Mutations in a minibinder against a Sphingomonas NAD(P)H-dependent oxidoreductase

The target is an NAD(P)H-dependent oxidoreductase from Sphingomonas.

Target sequence: MSQQAFASPRHVVVLAHPNADSFNASVVRTYCETACSCGQETIVRDLYAMDFNPVLTDDERPQKQGVRLSPDVEAELAVIRGADIYTFVYPIWFAMPPAMMIGYIDRVIGAGVTARAIQDRAGESVLSGQHMLNITSSATRDVWLDEQGQVQSLRTLVGDYLRNALAARSCEHLHLGGVVEGNSKRFVDQALYEVFERARKVCAMLAAERHAGSNRQFSADRS

Starting minibinder sequence: MDLYEMSDEELKAFFLRKLREADEVDKNGASEEEYGYVSRKDARYAKKLFKDILRNYGVKVPD

Predicted structure:
Amino acid sequence: MSQQAFASPRHVVVLAHPNADSFNASVVRTYCETACSCGQETIVRDLYAMDFNPVLTDDERPQKQGVRLSPDVEAELAVIRGADIYTFVYPIWFAMPPAMMIGYIDRVIGAGVTARAIQDRAGESVLSGQHMLNITSSATRDVWLDEQGQVQSLRTLVGDYLRNALAARSCEHLHLGGVVEGNSKRFVDQALYEVFERARKVCAMLAAERHAGSNRQFSADRS
Amino acid sequence: MDLYEMSDEELKAFFLRKLREADEVDKNGASEEEYGYVSRKDARYAKKLFKDILRNYGVKVPD
């Protein structure tokens, strides 16, 4: 045990929704309570409550002489670095993630990653070697089939591409359709049960990886 | 499994089974592999969650 390997698995949970009483806020609460019940640590980044600035500046772009990260990005990286999983929770608005979430990806998740490093799979991001989970939600069930096609397109762009570009260990998705204001308690309970079950499975996977890592050097299983 | 396609009776049966599984782990330490729990602690949390859900379906469950 050459490092402090006995620390509990850590989840960074990034929320992009302007309303603290929203369904998305409830997703984060259920996820974090589940992880806590599994003895694992959570760190919540509520981007709207933080007044996170989503706008990438020219100085933050990787350049030949290095990259200059703004103080807020450096501070954010210090908070989230070293997590075992990064869980992103957001609604899909106009078939896209919120601008706030995209800006977080631009400035923080992609911090310092050059096009060359992506091509060589040598880039380092907080996601590199770590798990990624997207928990997304969308409104009406009547247009739900069209949303499923759009959700699959986002999984390709935001999931598969980011996993490959940033060398994430895995990228999983949970989409919760039909989430509207005024849903019955039974509908909400069913949706939050899916979040609970996914969080529990993530916790079991992370616990198993910690055990296998302490006993072996190689062959980490894919999730 | 798509819970949204289940009838109310199927959902009640589903959550009653989940409650039984969590209770077995909490009380007897049943294999995590069989039910997917990490510890007795997460099984205790699951029991609370499933009881609340069942109460919303009108099922009487102990505190």
């Amino acid at each position: 045990m050459s490092q402090q390997a006995f620390a509990s698995p850590r989840h960074v949970v990034v929320l992009a929704h302007p309303n603290a009483d929203s369904f998305n806020a409830s997703v984060v609460r259920t996820y974090c309570e589940t992880a806590c019940s599994c003895g694992q640590e959570t760190i919540v980044r509520d981007l709207y409550a933080m007044d996170f600035n989503p706008v990438l500046t020219d100085d933050e772009r990787p350049q030949k002489q290095g990259v200059r990260l703004s103080p807020d990005v450096e501070a954010e990286l210090a908070v989230i670095r070293g997590a075992d999983i990064y869980t992103f929770v957001y609604p899909i608005w106009f078939a896209m993630p919120p601008a706030m979430m995209i800006g977080y990806i631009d400035r923080v998740i992609g911090a310092g990653v050059t096009a060359r490093a992506i091509q060589d799979r040598a880039g380092e991001s907080v996601l590199s070697g770590q798990h990624m989970l997207n928990i997304t939600s969308s409104a009406t069930r009547d247009v739900w089939l069209d949303e499923q096609g759009q959700v699959q397109s986002l999984r390709t762009l935001v999931g598969d591409y980011l996993r490959n570009a940033l060398a994430a260990r895995s990228c999983e998705h949970l989409h919760l359709g039909g989430v509207v204001e005024g849903n019955s308690k039974r509908f909400v309970d069913q949706a939050l049960y899916e979040v609970f079950e996914r969080a529990r499975k993530v916790c079991a996977m992370l616990a198993a990886e910690r055990h296998a890592g302490s006993n072996r050097q190689f062959s980490a299983d894919r999730s | 499994m798509d819970l949204y396609e289940m009838s109310d009776e199927e959902l009640k049966a589903f959550f009653l089974r989940k409650l039984r599984e969590a209770d077995e782990v909490d009380k007897n330490g049943a294999s995590e592999e069989e039910y997917g729990y990490v510890s007795r602690k997460d099984a205790r949390y699951a029991k609370k969650l499933f009881k609340d859900i069942l109460r919303n379906y009108g099922v009487k469950v102990p505190d």

All structures and binding outcomes described here are computed predictions rather than measurements.

Round 1 introduces D52E/N56D in the binder's second helix. The starting design cannot be placed reliably on the target, so neither original residue has known contacts. The pair is predicted to be beneficial and gives the new working design. Binder D56 forms a salt bridge with target K185 and a hydrogen bond to the backbone region at target R186, despite lying near the like-charged target D189. Binder E52 finds no consistent partner. The salt bridge may help fix the helix in place, but the two mutations are not tested separately.

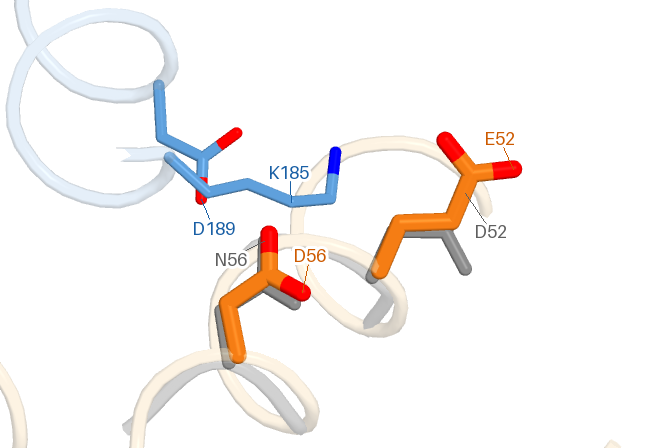
N56D and D52E are shown with target K185 and D189, with old side chains in gray, new ones in orange and target residues in blue. These views use one predicted model apiece and draw its polar contacts as dashes; the description keeps to bonds found in a majority of the models.

Round 2 tests F15L/Y45W. Binder F15, in the first helix, rests against target Y193, while Y45, in the second, hydrogen-bonds to target E33 and lies across T34, S37 and F196. The prediction is strongly deleterious, and the pair is dropped. The model no longer settles on a binding mode. Leucine removes an aromatic ring, and tryptophan trades a hydroxyl for extra bulk, so either could be responsible.

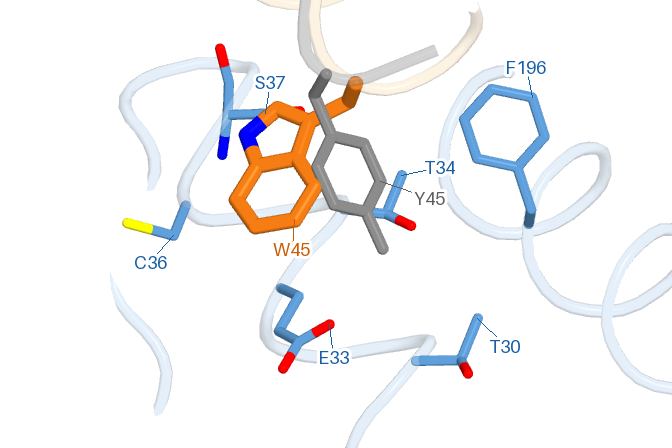
Y45W is overlaid on the earlier design's pose, with target T30, E33, T34, C36, S37 and F196.

Round 3 makes V38D/L49I. V38, in the binder's loop between the helices, contacts target A204, and L49, in the second helix, contacts target F196. This combination is predicted to be strongly deleterious and is discarded. No dependable placement remains. Aspartate would bring a charge against a nonpolar surface, and isoleucine branches closer to the backbone than leucine, but their effects cannot be separated.

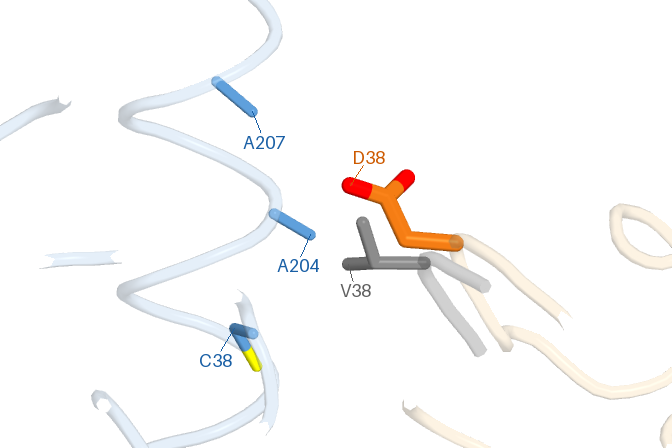
V38D is shown with target C38, A204 and A207.

In round 4, D42M replaces an aspartate in the binder's second helix that sits against target S37 and C38. The mutation is predicted to be beneficial and joins the working design. M42 keeps the contact with target C38, reaches R200 and C203, and forms a main-chain hydrogen bond with S37. Elsewhere, binder K18 is no longer close to the like-charged target R200. The longer side chain probably fills space that aspartate cannot reach.

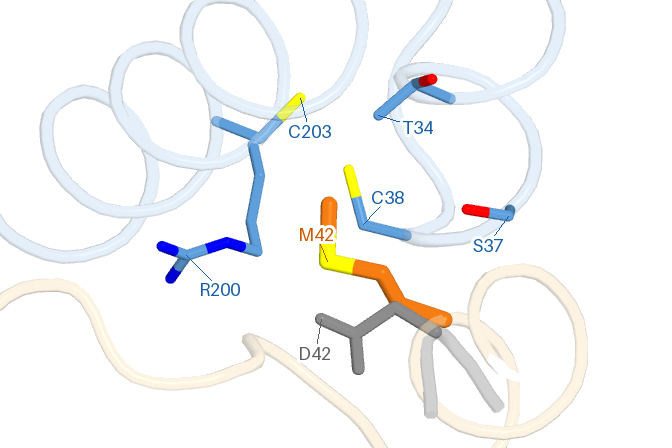
D42M is shown with target T34, S37, C38, R200 and C203.

Round 5 tests Y37L, at a binder loop position where tyrosine lies against target R200. The predicted effect is deleterious, so tyrosine stays. L37 only grazes target A204. Binder Y35 loses its backbone hydrogen bond to target R200, and binder V38 loses target C38 and C203, although binder M42 gains target F196. The flat ring may brace the loop against the arginine in a way that leucine cannot.

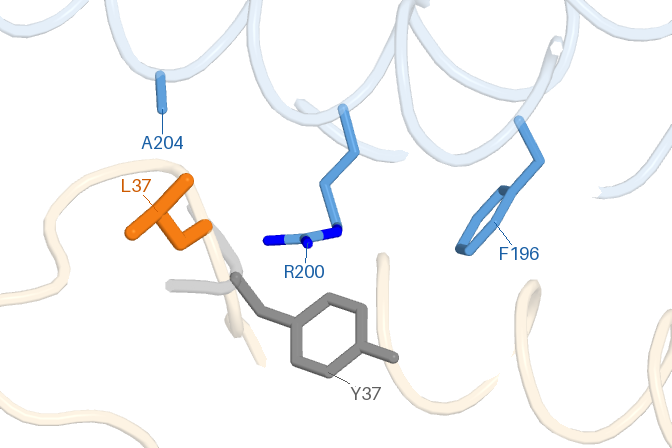
Y37L is shown with target F196, R200 and A204.

Round 6 introduces K18I in the binder's first helix, where lysine makes only glancing contact with target Y193 and E197. Isoleucine is predicted to be deleterious and is not kept. It does settle against target Y193, but binder V38 loses target C203, and the backbone hydrogen bond between binder D56 and target R186 disappears. The local gain may come with a small shift of the whole binder, or the lysine's charge may be useful near target E197.

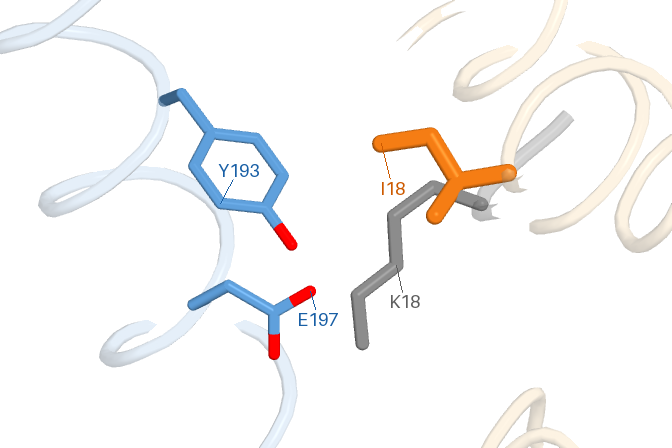
K18I is shown with target Y193 and E197.

Round 7 combines Y37Q/I53N. Binder Y37 leans on target R200, and I53, in the second helix, touches target D189. Together they are predicted to be deleterious, leaving the working design unchanged. N53 still meets target D189, but Q37 has no lasting contact. The loop loosens again, with binder Y35 losing its hydrogen bond to target R200 and binder V38 losing target C203 and A204. New salt bridges, from binder K18 to target E197 and binder E52 to target K185, do not compensate. The resemblance to round 5 suggests that the missing ring matters, though I53N may contribute.

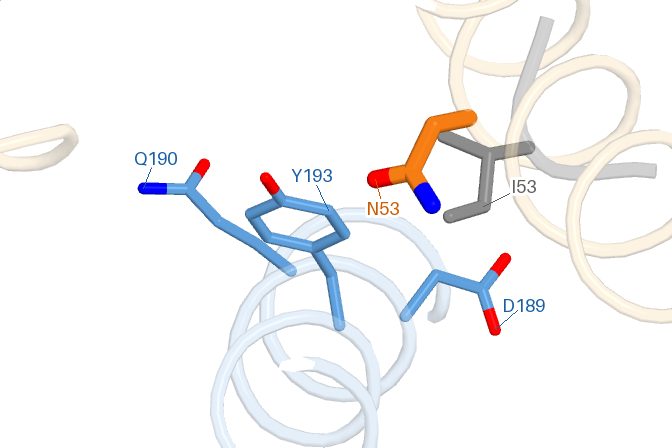
I53N is shown with target D189, Q190 and Y193.

Round 8 makes F15L alone, changing the binder phenylalanine that contacts target Y193. The result is a strongly deleterious prediction, and F15 is retained. As in round 2, the binder has no well-defined position on the target. Hydrophobicity alone appears insufficient here, and the ring's size or flat shape is probably needed. F15L could account for the earlier loss by itself, which leaves the effect of Y45W unknown.

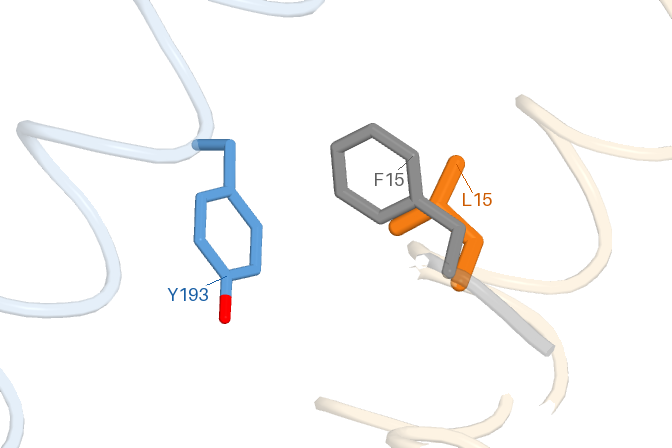
F15L is shown with target Y193.

Round 9 tests V38L/M42E. Binder V38 contacts target C38, C203 and A204, while binder M42 contacts target C38, R200 and C203 and shares a main-chain hydrogen bond with S37. The pair is predicted to be neutral and is not adopted. L38 keeps the valine's partners. E42 loses target C203 but keeps the other contacts and adds a salt bridge to R200, which binder K18 again approaches. The salt bridge may offset the lost packing. Since glutamate is tolerated in this pair, the weakness of aspartate at binder position 42 may lie more in its length than its charge.

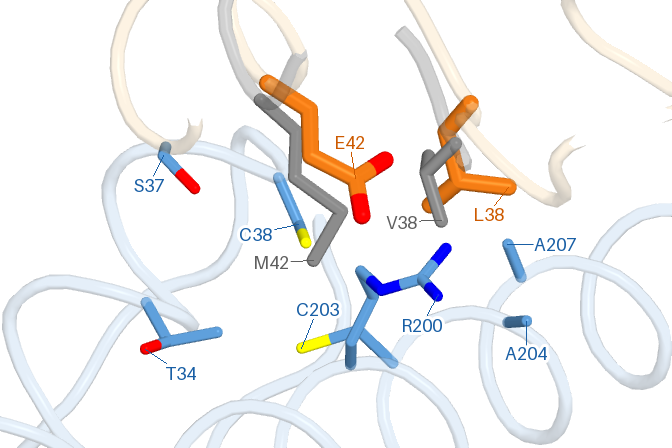
M42E and V38L are shown with target T34, S37, C38, R200, C203, A204 and A207.

Round 10 introduces S39N/K41E. S39, in the binder's loop, brushes target S37 and C38, and K41, in the second helix, rests on target S37. These mutations are predicted to be beneficial, and both enter the working design. N39 lies against target C38 and hydrogen-bonds to its backbone, whereas E41 makes only faint contact with target S37. The asparagine's added reach is a plausible source of the gain, but removing the lysine could also matter.

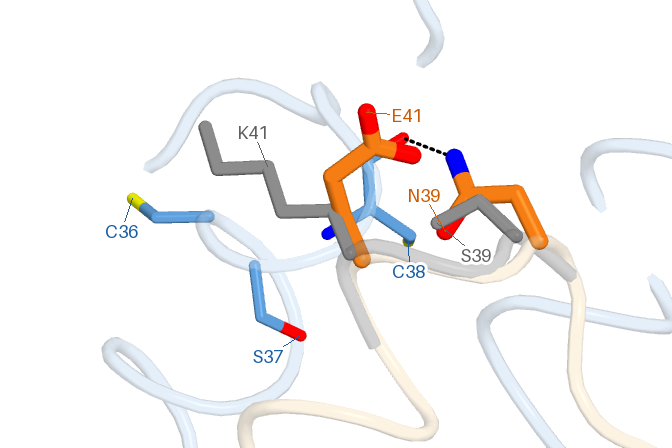
S39N and K41E are shown with target C36, S37 and C38.

Round 11 makes Y37E/Y45L, replacing the binder tyrosine that contacts target R200 and the one that engages target E33, T34, S37 and F196. The change is predicted to be strongly deleterious, and both tyrosines stay. The complex can no longer be modelled with confidence. Glutamate could in principle pair with the arginine but offers no flat surface, and leucine cannot hydrogen-bond to target E33. Either loss may contribute.

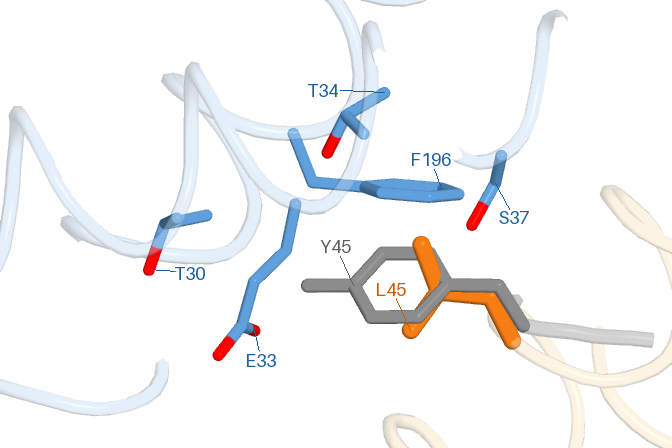
Y45L is shown with target T30, E33, T34, S37 and F196.

Round 12 tests F50D in the binder's second helix, where phenylalanine contacts target Y193 and F196. Aspartate is predicted to be strongly deleterious and is rejected. No credible docked arrangement survives. A short, charged side chain is probably costly to bury against these aromatic rings, and it may also destabilize the binder's own fold.

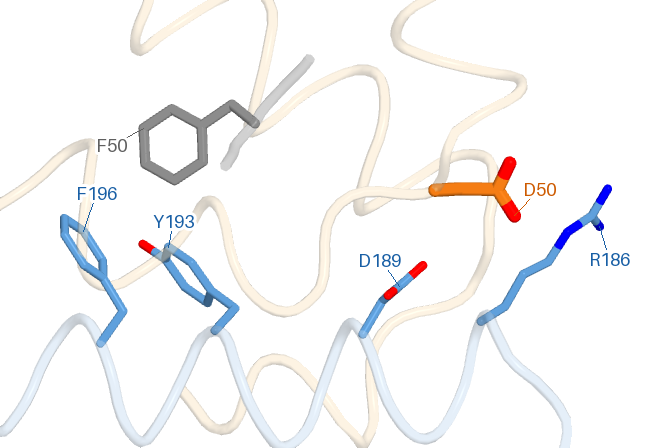
F50D is overlaid on the earlier design's pose, with target R186, D189, Y193 and F196.

In round 13, Y57E changes a tyrosine in the binder's second helix that lies along target R186 and hydrogen-bonds to target Q190. The predicted effect is neutral, and the working design keeps Y57. E57 stays against target R186 and forms a salt bridge with it, but the bond to Q190 is gone, as is the backbone bond between binder D56 and target R186. Binder Y4 gains contacts with target F187, Q190 and A191. These gains and losses appear to balance.

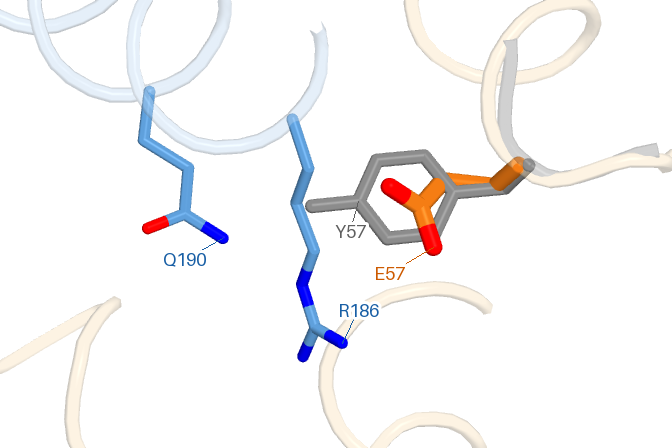
Y57E is shown with target R186 and Q190.

Round 14 introduces V38A at the binder loop position that meets target C38, C203 and A204. The prediction is strongly deleterious, so valine remains. A38 scarcely reaches target C38, binder N39 loses its packing against that cysteine, and binder M42 loses target C203. Binder Y4 and E41 pick up target F187 and S37, respectively, without making up the loss. Alanine probably underfills a nonpolar hollow, a reading consistent with the tolerance of leucine in round 9 and the loss with the aspartate-containing pair in round 3.

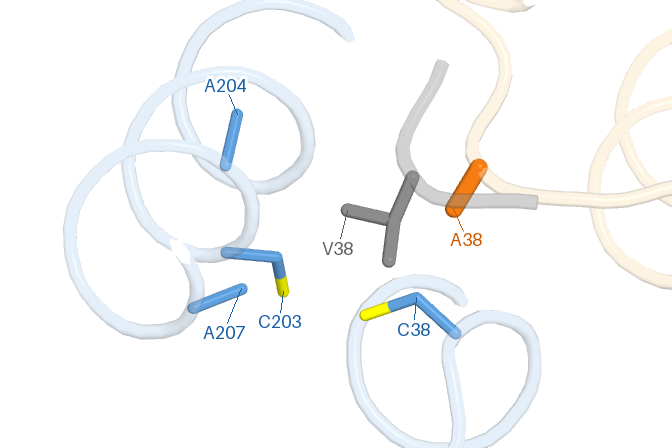
V38A is shown with target C38, C203, A204 and A207.

Round 15 makes E41A, replacing the binder glutamate that only skims target S37. Alanine is predicted to be beneficial and is carried forward. It touches target S37 just as lightly, so local contacts do not explain the gain. Binder Y4 now meets target F187 and Q190 and hydrogen-bonds to the backbone of A191, but the same contacts accompany a neutral result in round 13. Alanine's preference for helices may help stabilize this part of the binder.

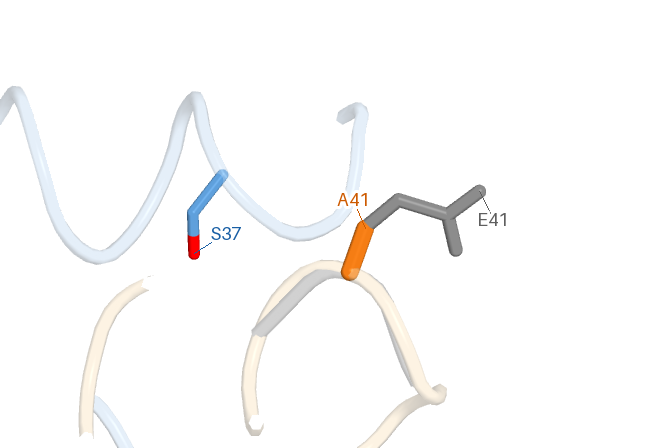
E41A is shown with target S37.

The best design is the one from round 15, carrying S39N/K41A/D42M/D52E/N56D relative to the start. It has a confidently modelled interface and is predicted to bind far better than the starting design.

Final minibinder sequence: MDLYEMSDEELKAFFLRKLREADEVDKNGASEEEYGYVNRAMARYAKKLFKEILRDYGVKVPD

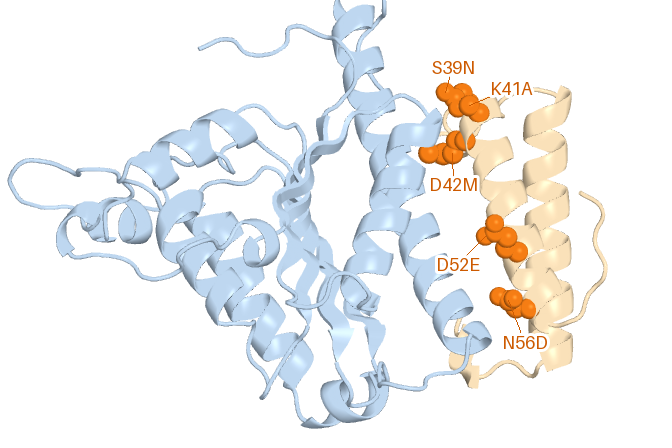
The final complex is shown with the target in pale blue, the binder in pale orange and the side chains that differ from the start as orange spheres.

The predictions favor a binder that covers target Y193 and F196 with aromatic side chains. Binder F15 and F50 have the clearest support, since single substitutions at either are strongly deleterious. Binder Y45, which also bonds to target E33, and L49 lie on the same patch, but their substitutions occur only in pairs. Near target C38, R200, C203 and A204, the predictions favor tyrosine at binder position 37, a nonpolar residue of valine or leucine size at 38, and a long side chain such as methionine at 42. Alanine suits binder position 41, and asparagine at 39 adds a hydrogen bond to the target backbone as part of a beneficial pair.

At the polar edge, the favored designs pair binder D56 with target K185, while binder position 57 accepts tyrosine or glutamate against target R186. The predictions argue against removing the central aromatic rings, shrinking binder position 38, putting aspartate on the nonpolar patches, or replacing binder K18 with isoleucine. An added contact or salt bridge does not ensure better predicted binding, especially when the loop loses its hold on the target.